# Mutating an antibody Fv against a DUF5678 protein

The target is a DUF5678 domain-containing protein from Fibrobacterota.

Target sequence: MAYLGIGYTGEDSAFLRRITEENEAWLKGDRVPRFFGDRFLVLYDSNTAREFAEKCRARAPRDAIVVYPMEQALHMRPFWCE

Starting Fv, numbered sequentially along each chain: VH: QVQLQQSGAELVKPGASVKLSCKASGYNFEDSSMNWVRQRPEQGLEWIGWIIPMVDIPQYNEKFKGKATLTTDTSSSTAYMQLSRLTSEDSAVYFCARSDLKTMDTYWGQGTLVTVSA VL: DIVMTQSPATLSVTPGDRVSLSCRASQSINTYLHWYQQKSHESPRLLIKYASRLFSGIPSRFSGSGSGSDFTLSINSVEPEDVGVYYCQNLLRFPLTFGAGTKLELK

The two are predicted to dock like this:
Amino acid sequence: MAYLGIGYTGEDSAFLRRITEENEAWLKGDRVPRFFGDRFLVLYDSNTAREFAEKCRARAPRDAIVVYPMEQALHMRPFWCE
Amino acid sequence: QVQLQQSGAELVKPGASVKLSCKASGYNFEDSSMNWVRQRPEQGLEWIGWIIPMVDIPQYNEKFKGKATLTTDTSSSTAYMQLSRLTSEDSAVYFCARSDLKTMDTYWGQGTLVTVSA
Amino acid sequence: DIVMTQSPATLSVTPGDRVSLSCRASQSINTYLHWYQQKSHESPRLLIKYASRLFSGIPSRFSGSGSGSDFTLSINSVEPEDVGVYYCQNLLRFPLTFGAGTKLELK
Repeated sequence: MAYLGIGYTGEDSAFLRRITEENEAWLKGDRVPRFFGDRFLVLYDSNTAREFAEKCRARAPRDAIVVYPMEQALHMRPFWCE
Repeated sequence: QVQLQQSGAELVKPGASVKLSCKASGYNFEDSSMNWVRQRPEQGLEWIGWIIPMVDIPQYNEKFKGKATLTTDTSSSTAYMQLSRLTSEDSAVYFCARSDLKTMDTYWGQGTLVTVSA
Repeated sequence: DIVMTQSPATLSVTPGDRVSLSCRASQSINTYLHWYQQKSHESPRLLIKYASRLFSGIPSRFSGSGSGSDFTLSINSVEPEDVGVYYCQNLLRFPLTFGAGTKLELK
């Protein structure tokens, strides 16, 4: 079940990948984010989305993080993948 | 049934801040976004931003960054918008509107009138 | 920002008329567009989701069409209670901008 897309607009283009790598112990199986480039990923359930967003908020200003409902997120891929 | 109850009218002086509330019922508060929309007298609708309570992440219209701050209190199913450094140009009705994250079914609150006068 | 341009600004009609309201996006938004109706002194209400999907509880005389950048809201037989302002909203790209509205009035 696709749930949310998360984009990152800050200076560190590796930010989302670093968060994912640091949390791979619980981001496994059907919780693994699907990346579209370095700055955009999709999460598939609400518990994963909440936990991932919490990790992001701890390290970045909220205005550097963009969240989309899943249906819109898939159509935003071209604008984030460059 | 989805219901959004907004706080009462506000009369404030220039330079002040105000915090508006939008209390939700009839749906899972965390499975939706809460939008805020401004309507100035005799004018159309302006999207201020939204916040997704499940992840506690807002998205702002750039026009309103620094002016509006969106927060939620999940335990009371309430969304808040604080408006800062008010001027007469901020006098308007402010709506909250809930959109379901999957269906985008959207329901609106009754609006809160904010009047900024010297 | 995506600019949503609605025309005409005002549309005067007689009950029973078939009317069409136009909304044009400055960039493609696929079908990610909602239509709203706002009657005098009321909150907006959702009419059409995703350009063409009639929202639950909305009379079937309302319909929507279009994709990409050109969208139309149609009322196949206007009734007196349809008086109000109609807004389209971009749902694809932030900010989720509205058009300026089309005022529907009887005359």

Every structure and binding outcome here is a computed prediction rather than a measurement.

## Heavy L101F / light Y32L

Problem: Heavy Leu101 grazes target Tyr3, Leu4 and Pro69. Light Tyr32 lies against target Glu71, Gln72 and His75, hydrogen-bonding to His75 and the Glu71 backbone. What does L101F/Y32L do?

Solution: The mutant ranks better and becomes the best design so far. Phe101 sits firmly against the residues leucine grazed, while Leu32 touches Gln72 and His75 without hydrogen bonds. Fuller hydrophobic packing by the ring may outweigh the lost bonds, though neither mutation is tested alone.

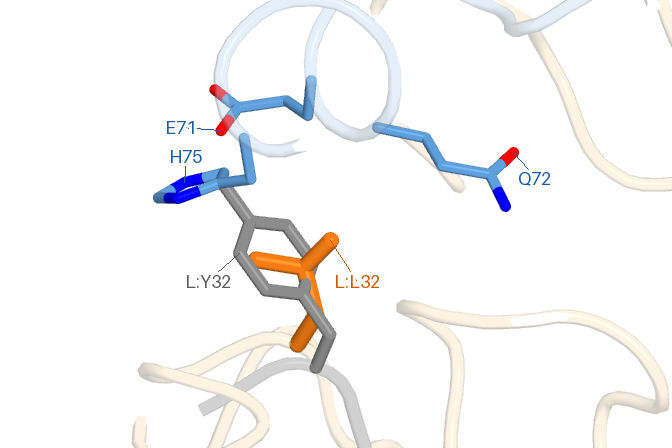
Light Y32L, with the old side chain gray, the new one orange, and target Glu71, Gln72 and His75 blue. In every panel, a dashed line is a polar contact in that particular model; the description keeps to bonds found in a majority of the models.

## Heavy D56E / light L96I

Problem: Heavy Asp56 forms salt bridges with target Arg57 and Arg62, plus a backbone hydrogen bond to Arg62. Light Leu96 brushes target Gln72. How does D56E/L96I fare?

Solution: It ranks far worse and is dropped. The binder cannot be placed reliably, so no contacts explain the cost of these conservative mutations.

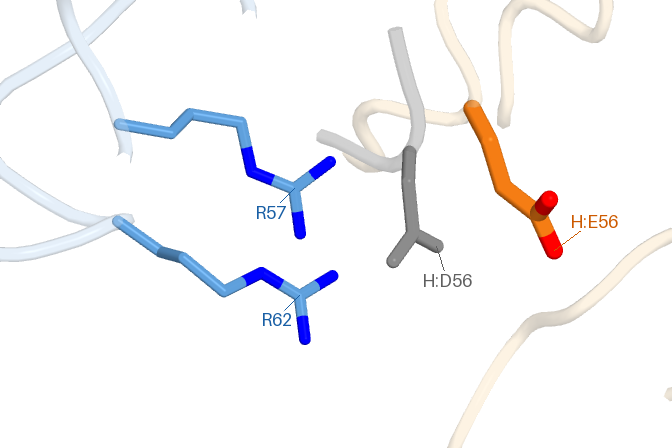
Heavy D56E beside target Arg57 and Arg62.

## Heavy D56E/I57L

Problem: Next to the arginine-binding Asp56, heavy Ile57 rests on target Arg57, Ile65 and Val67. What follows from D56E/I57L?

Solution: This is a much poorer predicted binder, with no dependable modeled arrangement. Charge and hydrophobicity are preserved, which suggests that length or branching matters in this loop, CDR-H2.

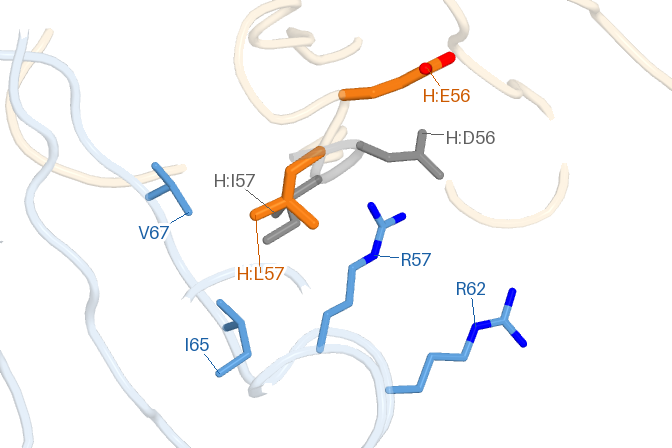
Heavy D56E/I57L with target Arg57, Arg62, Ile65 and Val67.

## Heavy I57W / light L32H

Problem: Heavy Ile57 spans target Arg57 in a helix and Ile65 and Val67 in a strand. Light Leu32 meets target Gln72 and His75. What do the rings of I57W/L32H bring?

Solution: The pair is predicted to diminish binding. Trp57 adds target Ala53, and His32 hydrogen-bonds to His75 but leaves Gln72. Heavy Val55 loses target Val67, and heavy Asp56 its bridge to Arg57, so the bulky indole may displace its neighbors.

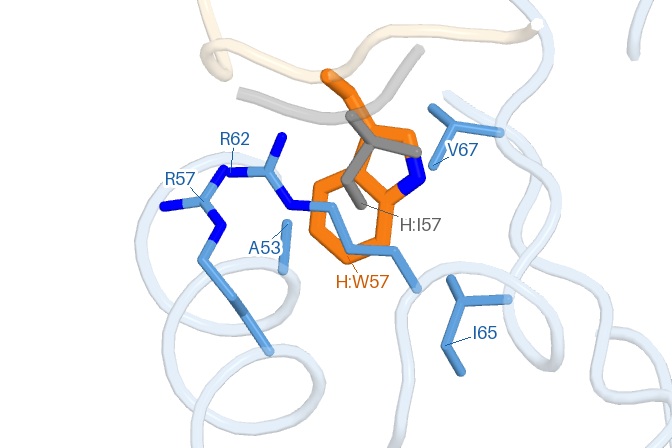
Heavy I57W among target Ala53, Arg57, Arg62, Ile65 and Val67.

## Heavy D56E/P58A

Problem: Heavy Asp56 pairs with target Arg57 and Arg62, and heavy Pro58 leans on Arg62. How does D56E/P58A compare?

Solution: It ranks worse than the best design so far. Glu56 only skims Arg62, both salt bridges vanish, and Ala58 makes no lasting contact. A longer acid on a more flexible loop probably positions the charge poorly.

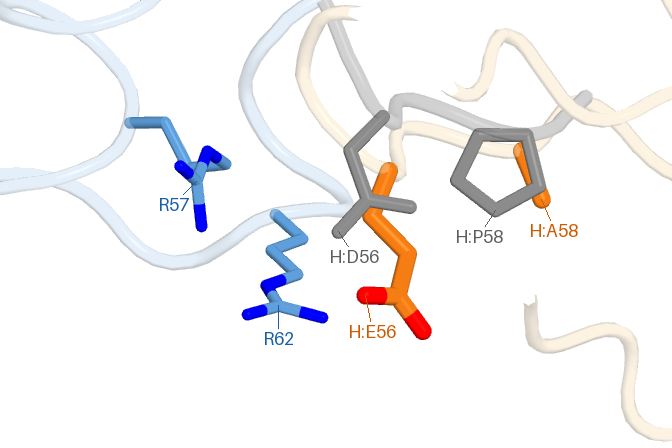
Heavy D56E/P58A near target Arg57 and Arg62.

## Heavy V55F/D56W

Problem: Heavy Val55 nestles against target Ala53 and Val67, while heavy Asp56 holds the two arginines. What happens with V55F/D56W?

Solution: A much weaker binder is expected, and its placement is uncertain. Removing the acid and crowding the loop with large rings are plausible causes, but there are no reliable contacts to check.

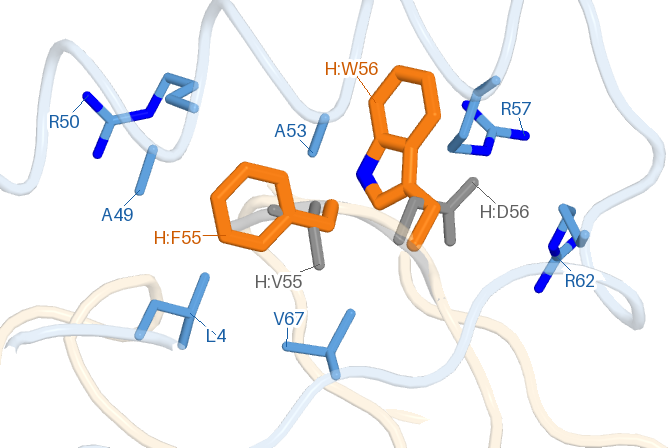
Heavy V55F/D56W laid onto the earlier design's pose, with target Leu4, Ala49, Arg50, Ala53, Arg57, Arg62 and Val67.

## Heavy D56E / light R93K

Problem: Heavy Asp56 bridges target Arg57 and Arg62, and light Arg93 lies along target Phe79. D56E/R93K preserves both charges, but what is its effect?

Solution: It is predicted to be harmful. Lys93 still meets Phe79, whereas Glu56 keeps only the backbone hydrogen bond to Arg62, and heavy Val55 slips off target Val67. The lost salt bridges make D56E the likelier cause.

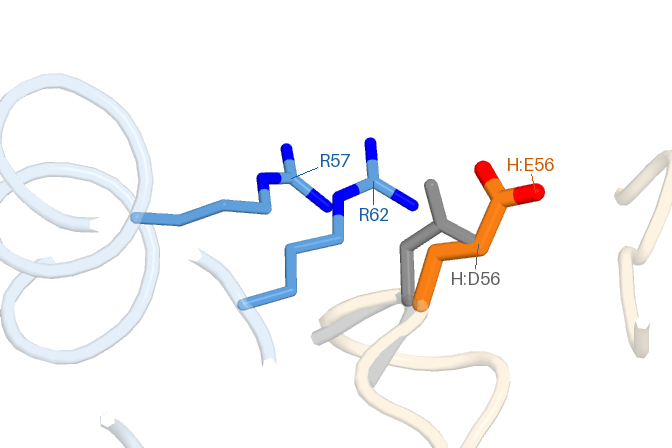
Heavy D56E with target Arg57 and Arg62.

## Heavy M54F/P58A

Problem: Heavy Met54 touches target Tyr3, Leu4 and Arg50, and heavy Pro58 touches target Arg62. Where does M54F/P58A rank?

Solution: It ranks far worse. Phe54 gains a backbone hydrogen bond to Arg50 but leaves Tyr3, and Ala58 hardly reaches Arg62. Heavy Asp31 also loses its hydrogen bond to Tyr3, and heavy Val55 its contact with target Val67. Flexible methionine may fit where a ring cannot, although losing proline could contribute.

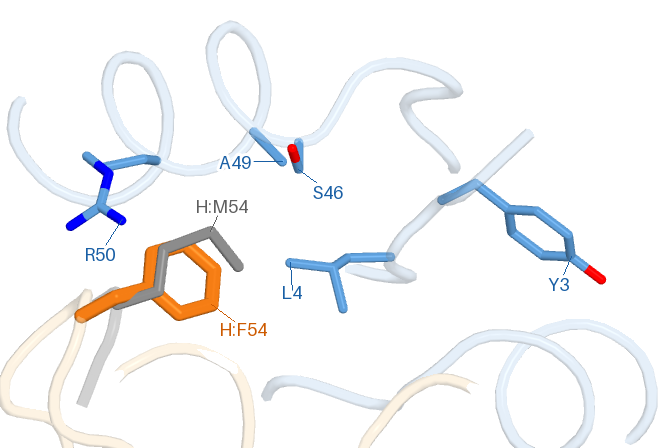
Heavy M54F among target Tyr3, Leu4, Ser46, Ala49 and Arg50.

## Heavy I57V / light Y50T

Problem: Heavy Ile57 covers target Arg57, Ile65 and Val67, and light Tyr50 rests against target Glu71. What comes of shrinking both with I57V/Y50T?

Solution: The mutations are predicted to diminish binding sharply, and no trustworthy complex emerges. Smaller side chains may leave gaps at either site.

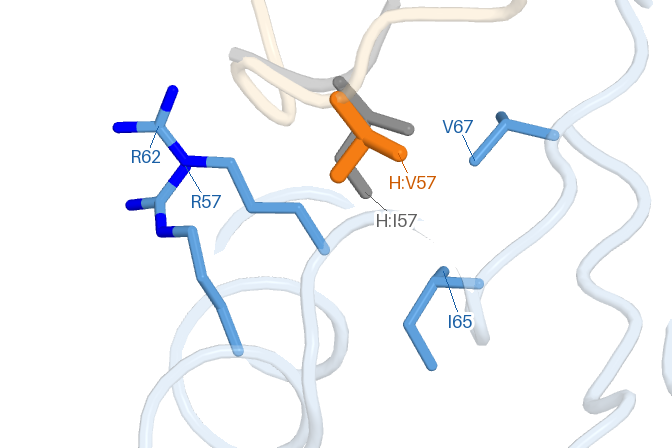
Heavy I57V beside target Arg57, Arg62, Ile65 and Val67.

## Heavy D56E/I57L / light L32F

Problem: Heavy Asp56 and Ile57 together engage target Arg57, Arg62, Ile65 and Val67, while light Leu32 contacts target Gln72 and His75. How does D56E/I57L/L32F do?

Solution: This mutant is a far poorer predicted binder. Like D56E/I57L alone, it cannot be positioned with confidence, so Phe32 apparently does not compensate for that pair.

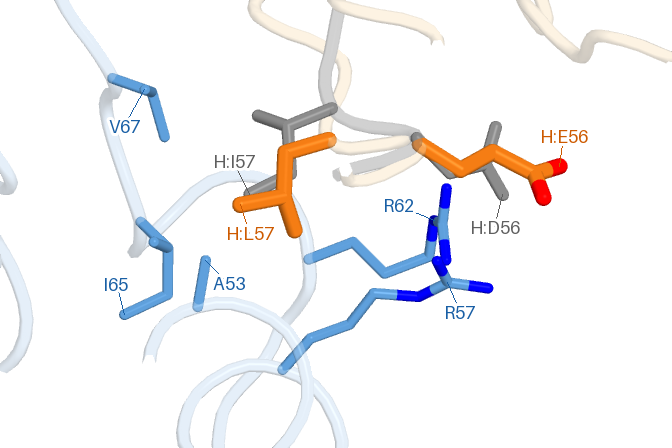
Heavy D56E/I57L with target Ala53, Arg57, Arg62, Ile65 and Val67.

## Heavy S33T/T103S / light Y50R

Problem: Heavy Ser33 and Thr103 have no persistent target contact, and light Tyr50 sits against target Glu71. What does S33T/T103S/Y50R change?

Solution: The combination is predicted to boost binding, and all three mutations are carried forward. Light Arg50 forms a salt bridge with Glu71, Thr33 just reaches target Pro69, and Ser103 stays out of steady contact. The new charge pair is the likeliest reason, though it is not isolated.

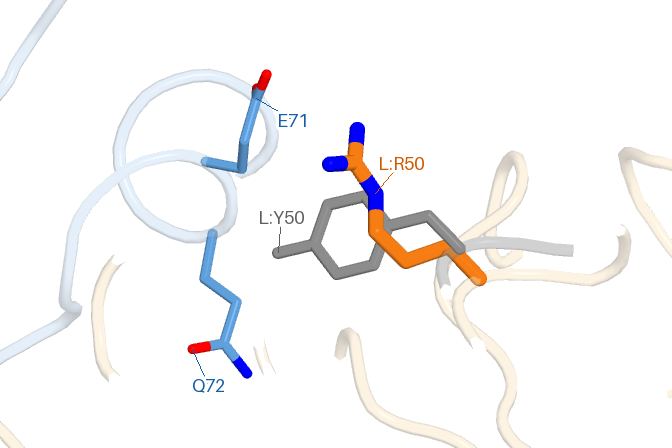
Light Y50R near target Glu71 and Gln72.

## Heavy F101V / light L92Y

Problem: Heavy Phe101 now covers target Tyr3, Leu4, Pro69 and Met70, and light Leu92 meets target His75, Met76 and Phe79. What results from F101V/L92Y?

Solution: The mutant is expected to be a much weaker binder. Val101 retains only Pro69, and Tyr92 only His75. Valine seems too short for its patch and tyrosine ill-shaped for the helix, so both may sacrifice hydrophobic packing.

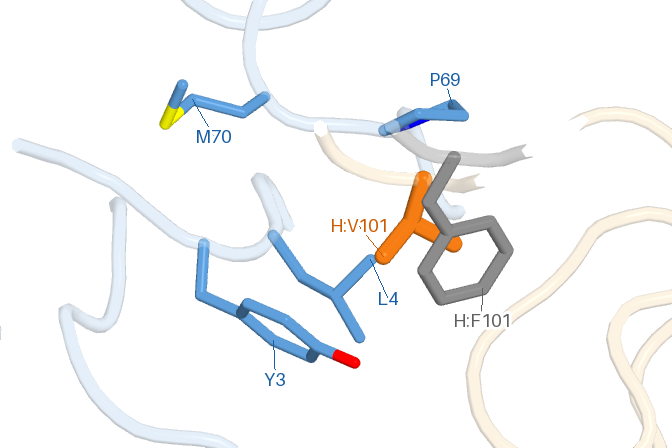
Heavy F101V with target Tyr3, Leu4, Pro69 and Met70.

## Heavy M54W / light F94Y

Problem: Heavy Met54 lies against target Tyr3 and Arg50, and light Phe94 against target Val66 and Tyr68. How does enlarging both with M54W/F94Y play out?

Solution: The result ranks worse. Trp54 adds target Leu4 and Ala49, and Tyr94 hydrogen-bonds to the target's Val67 backbone. However, heavy Val55 loses Val67, and heavy Asp56 its backbone bond to target Arg62. As with Phe54, a ring may unsettle the rest of the loop.

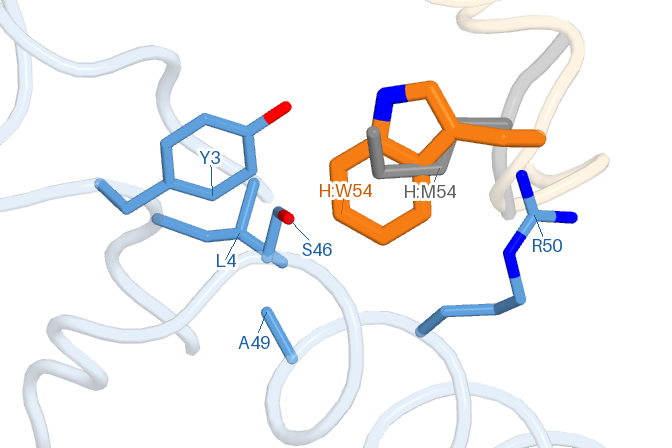
Heavy M54W among target Tyr3, Leu4, Ser46, Ala49 and Arg50.

## Heavy D56E/M104L

Problem: Heavy Asp56 now holds target Arg62 by a salt bridge and a backbone hydrogen bond, and heavy Met104 touches target Gln72. What about D56E/M104L?

Solution: A poorer predicted binder results. Glu56 gives up Arg62 for a faint contact with target Arg57, and Leu104 merely brushes target Glu71. Glutamate's extra methylene again appears to misplace the charge.

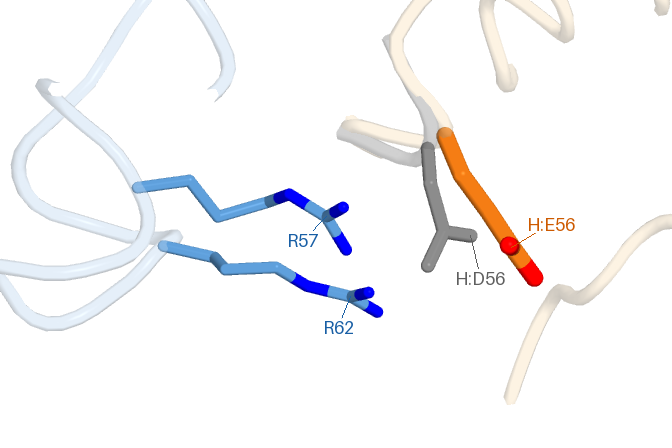
Heavy D56E alongside target Arg57 and Arg62.

## Heavy K102R/M104A

Problem: Heavy Lys102 rests on target Met70, and heavy Met104 on target Gln72. What is the effect of K102R/M104A?

Solution: It is predicted to be helpful, making this the best design so far. Arg102 keeps Met70, while Ala104 has no stable contact. Light Leu91 loses a backbone hydrogen bond to Gln72, and light Leu92 leaves target Phe79. These contacts do not explain the gain.

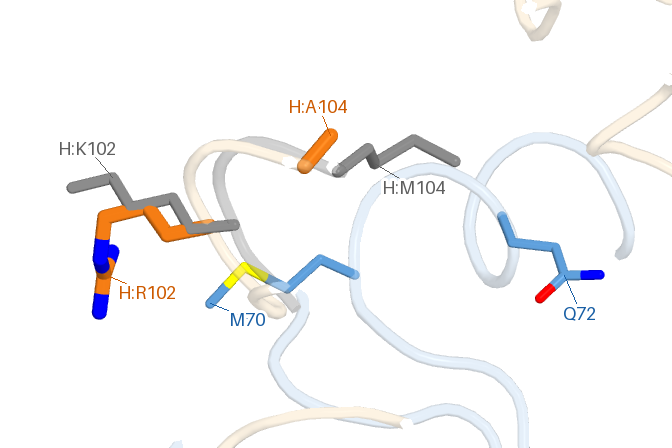
Heavy K102R/M104A beside target Met70 and Gln72.

## Heavy I57L/R102H

Problem: Heavy Ile57 sits on target Arg57, Ile65 and Val67, and heavy Arg102 on target Met70. How does I57L/R102H fare?

Solution: It ranks far worse and is discarded. The binder adopts a different pose, with Leu57 against target Glu71 and His102 grazing target Arg77 and Pro78. Isoleucine's shape may help anchor the original arrangement, though R102H could share responsibility.

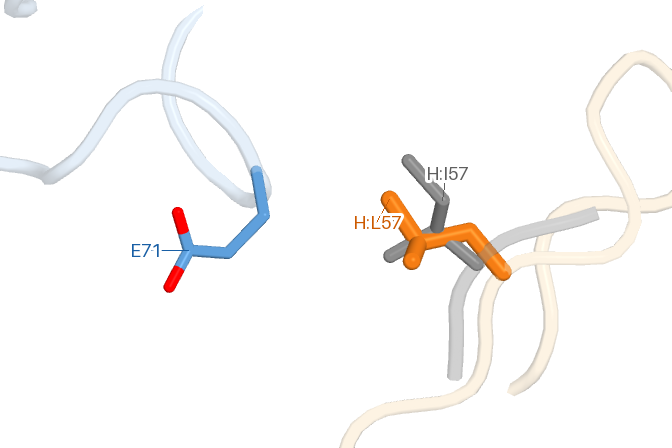
Heavy I57L near target Glu71, with the earlier binder laid onto the mutant's pose.

## What this target wants from a binder

The overall best design carries heavy S33T/L101F/K102R/T103S/M104A and light Y32L/Y50R. It ranks far better than the start, and its interface is predicted with confidence.

Final sequence: VH: QVQLQQSGAELVKPGASVKLSCKASGYNFEDSTMNWVRQRPEQGLEWIGWIIPMVDIPQYNEKFKGKATLTTDTSSSTAYMQLSRLTSEDSAVYFCARSDFRSADTYWGQGTLVTVSA VL: DIVMTQSPATLSVTPGDRVSLSCRASQSINTLLHWYQQKSHESPRLLIKRASRLFSGIPSRFSGSGSGSDFTLSINSVEPEDVGVYYCQNLLRFPLTFGAGTKLELK

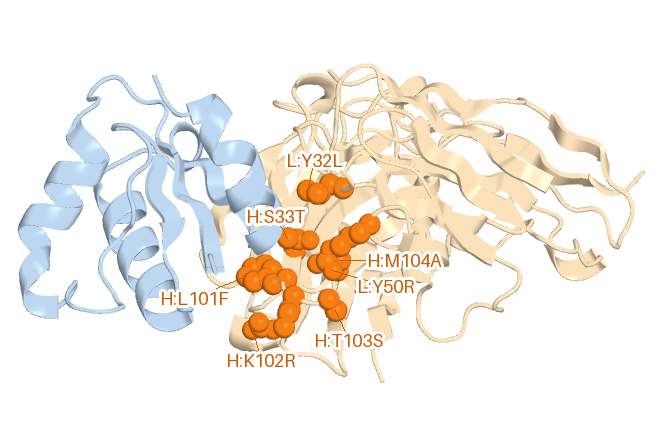
The whole final complex, with the target pale blue, the binder pale orange and side chains that differ from the start as orange spheres.

The predictions favor leaving heavy CDR-H2 as it is: flexible Met54 against target Tyr3 and Arg50, compact Val55 and Ile57 over target Val67, and short, acidic Asp56 with Pro58 at target Arg62. Nearby, heavy Glu30 pairs with target Arg50, and heavy Asp31 hydrogen-bonds to target Tyr3.

They also favor an aromatic ring at heavy 101 for the patch of target Tyr3, Leu4, Pro69 and Met70, with arginine at heavy 102 and alanine at heavy 104. On the light chain, they favor a positive charge at 50 facing target Glu71, leucines at 32 and 92 around target His75, and Phe94 against target Tyr68.

The changes to avoid appear to be rings at heavy 54 to 57, glutamate at heavy 56, a reshaped side chain at heavy 57 and a small one at heavy 101. Because the mutations come in combinations, these preferences are inferences, best supported at heavy 56 and 57, where every mutant that alters either ranks worse.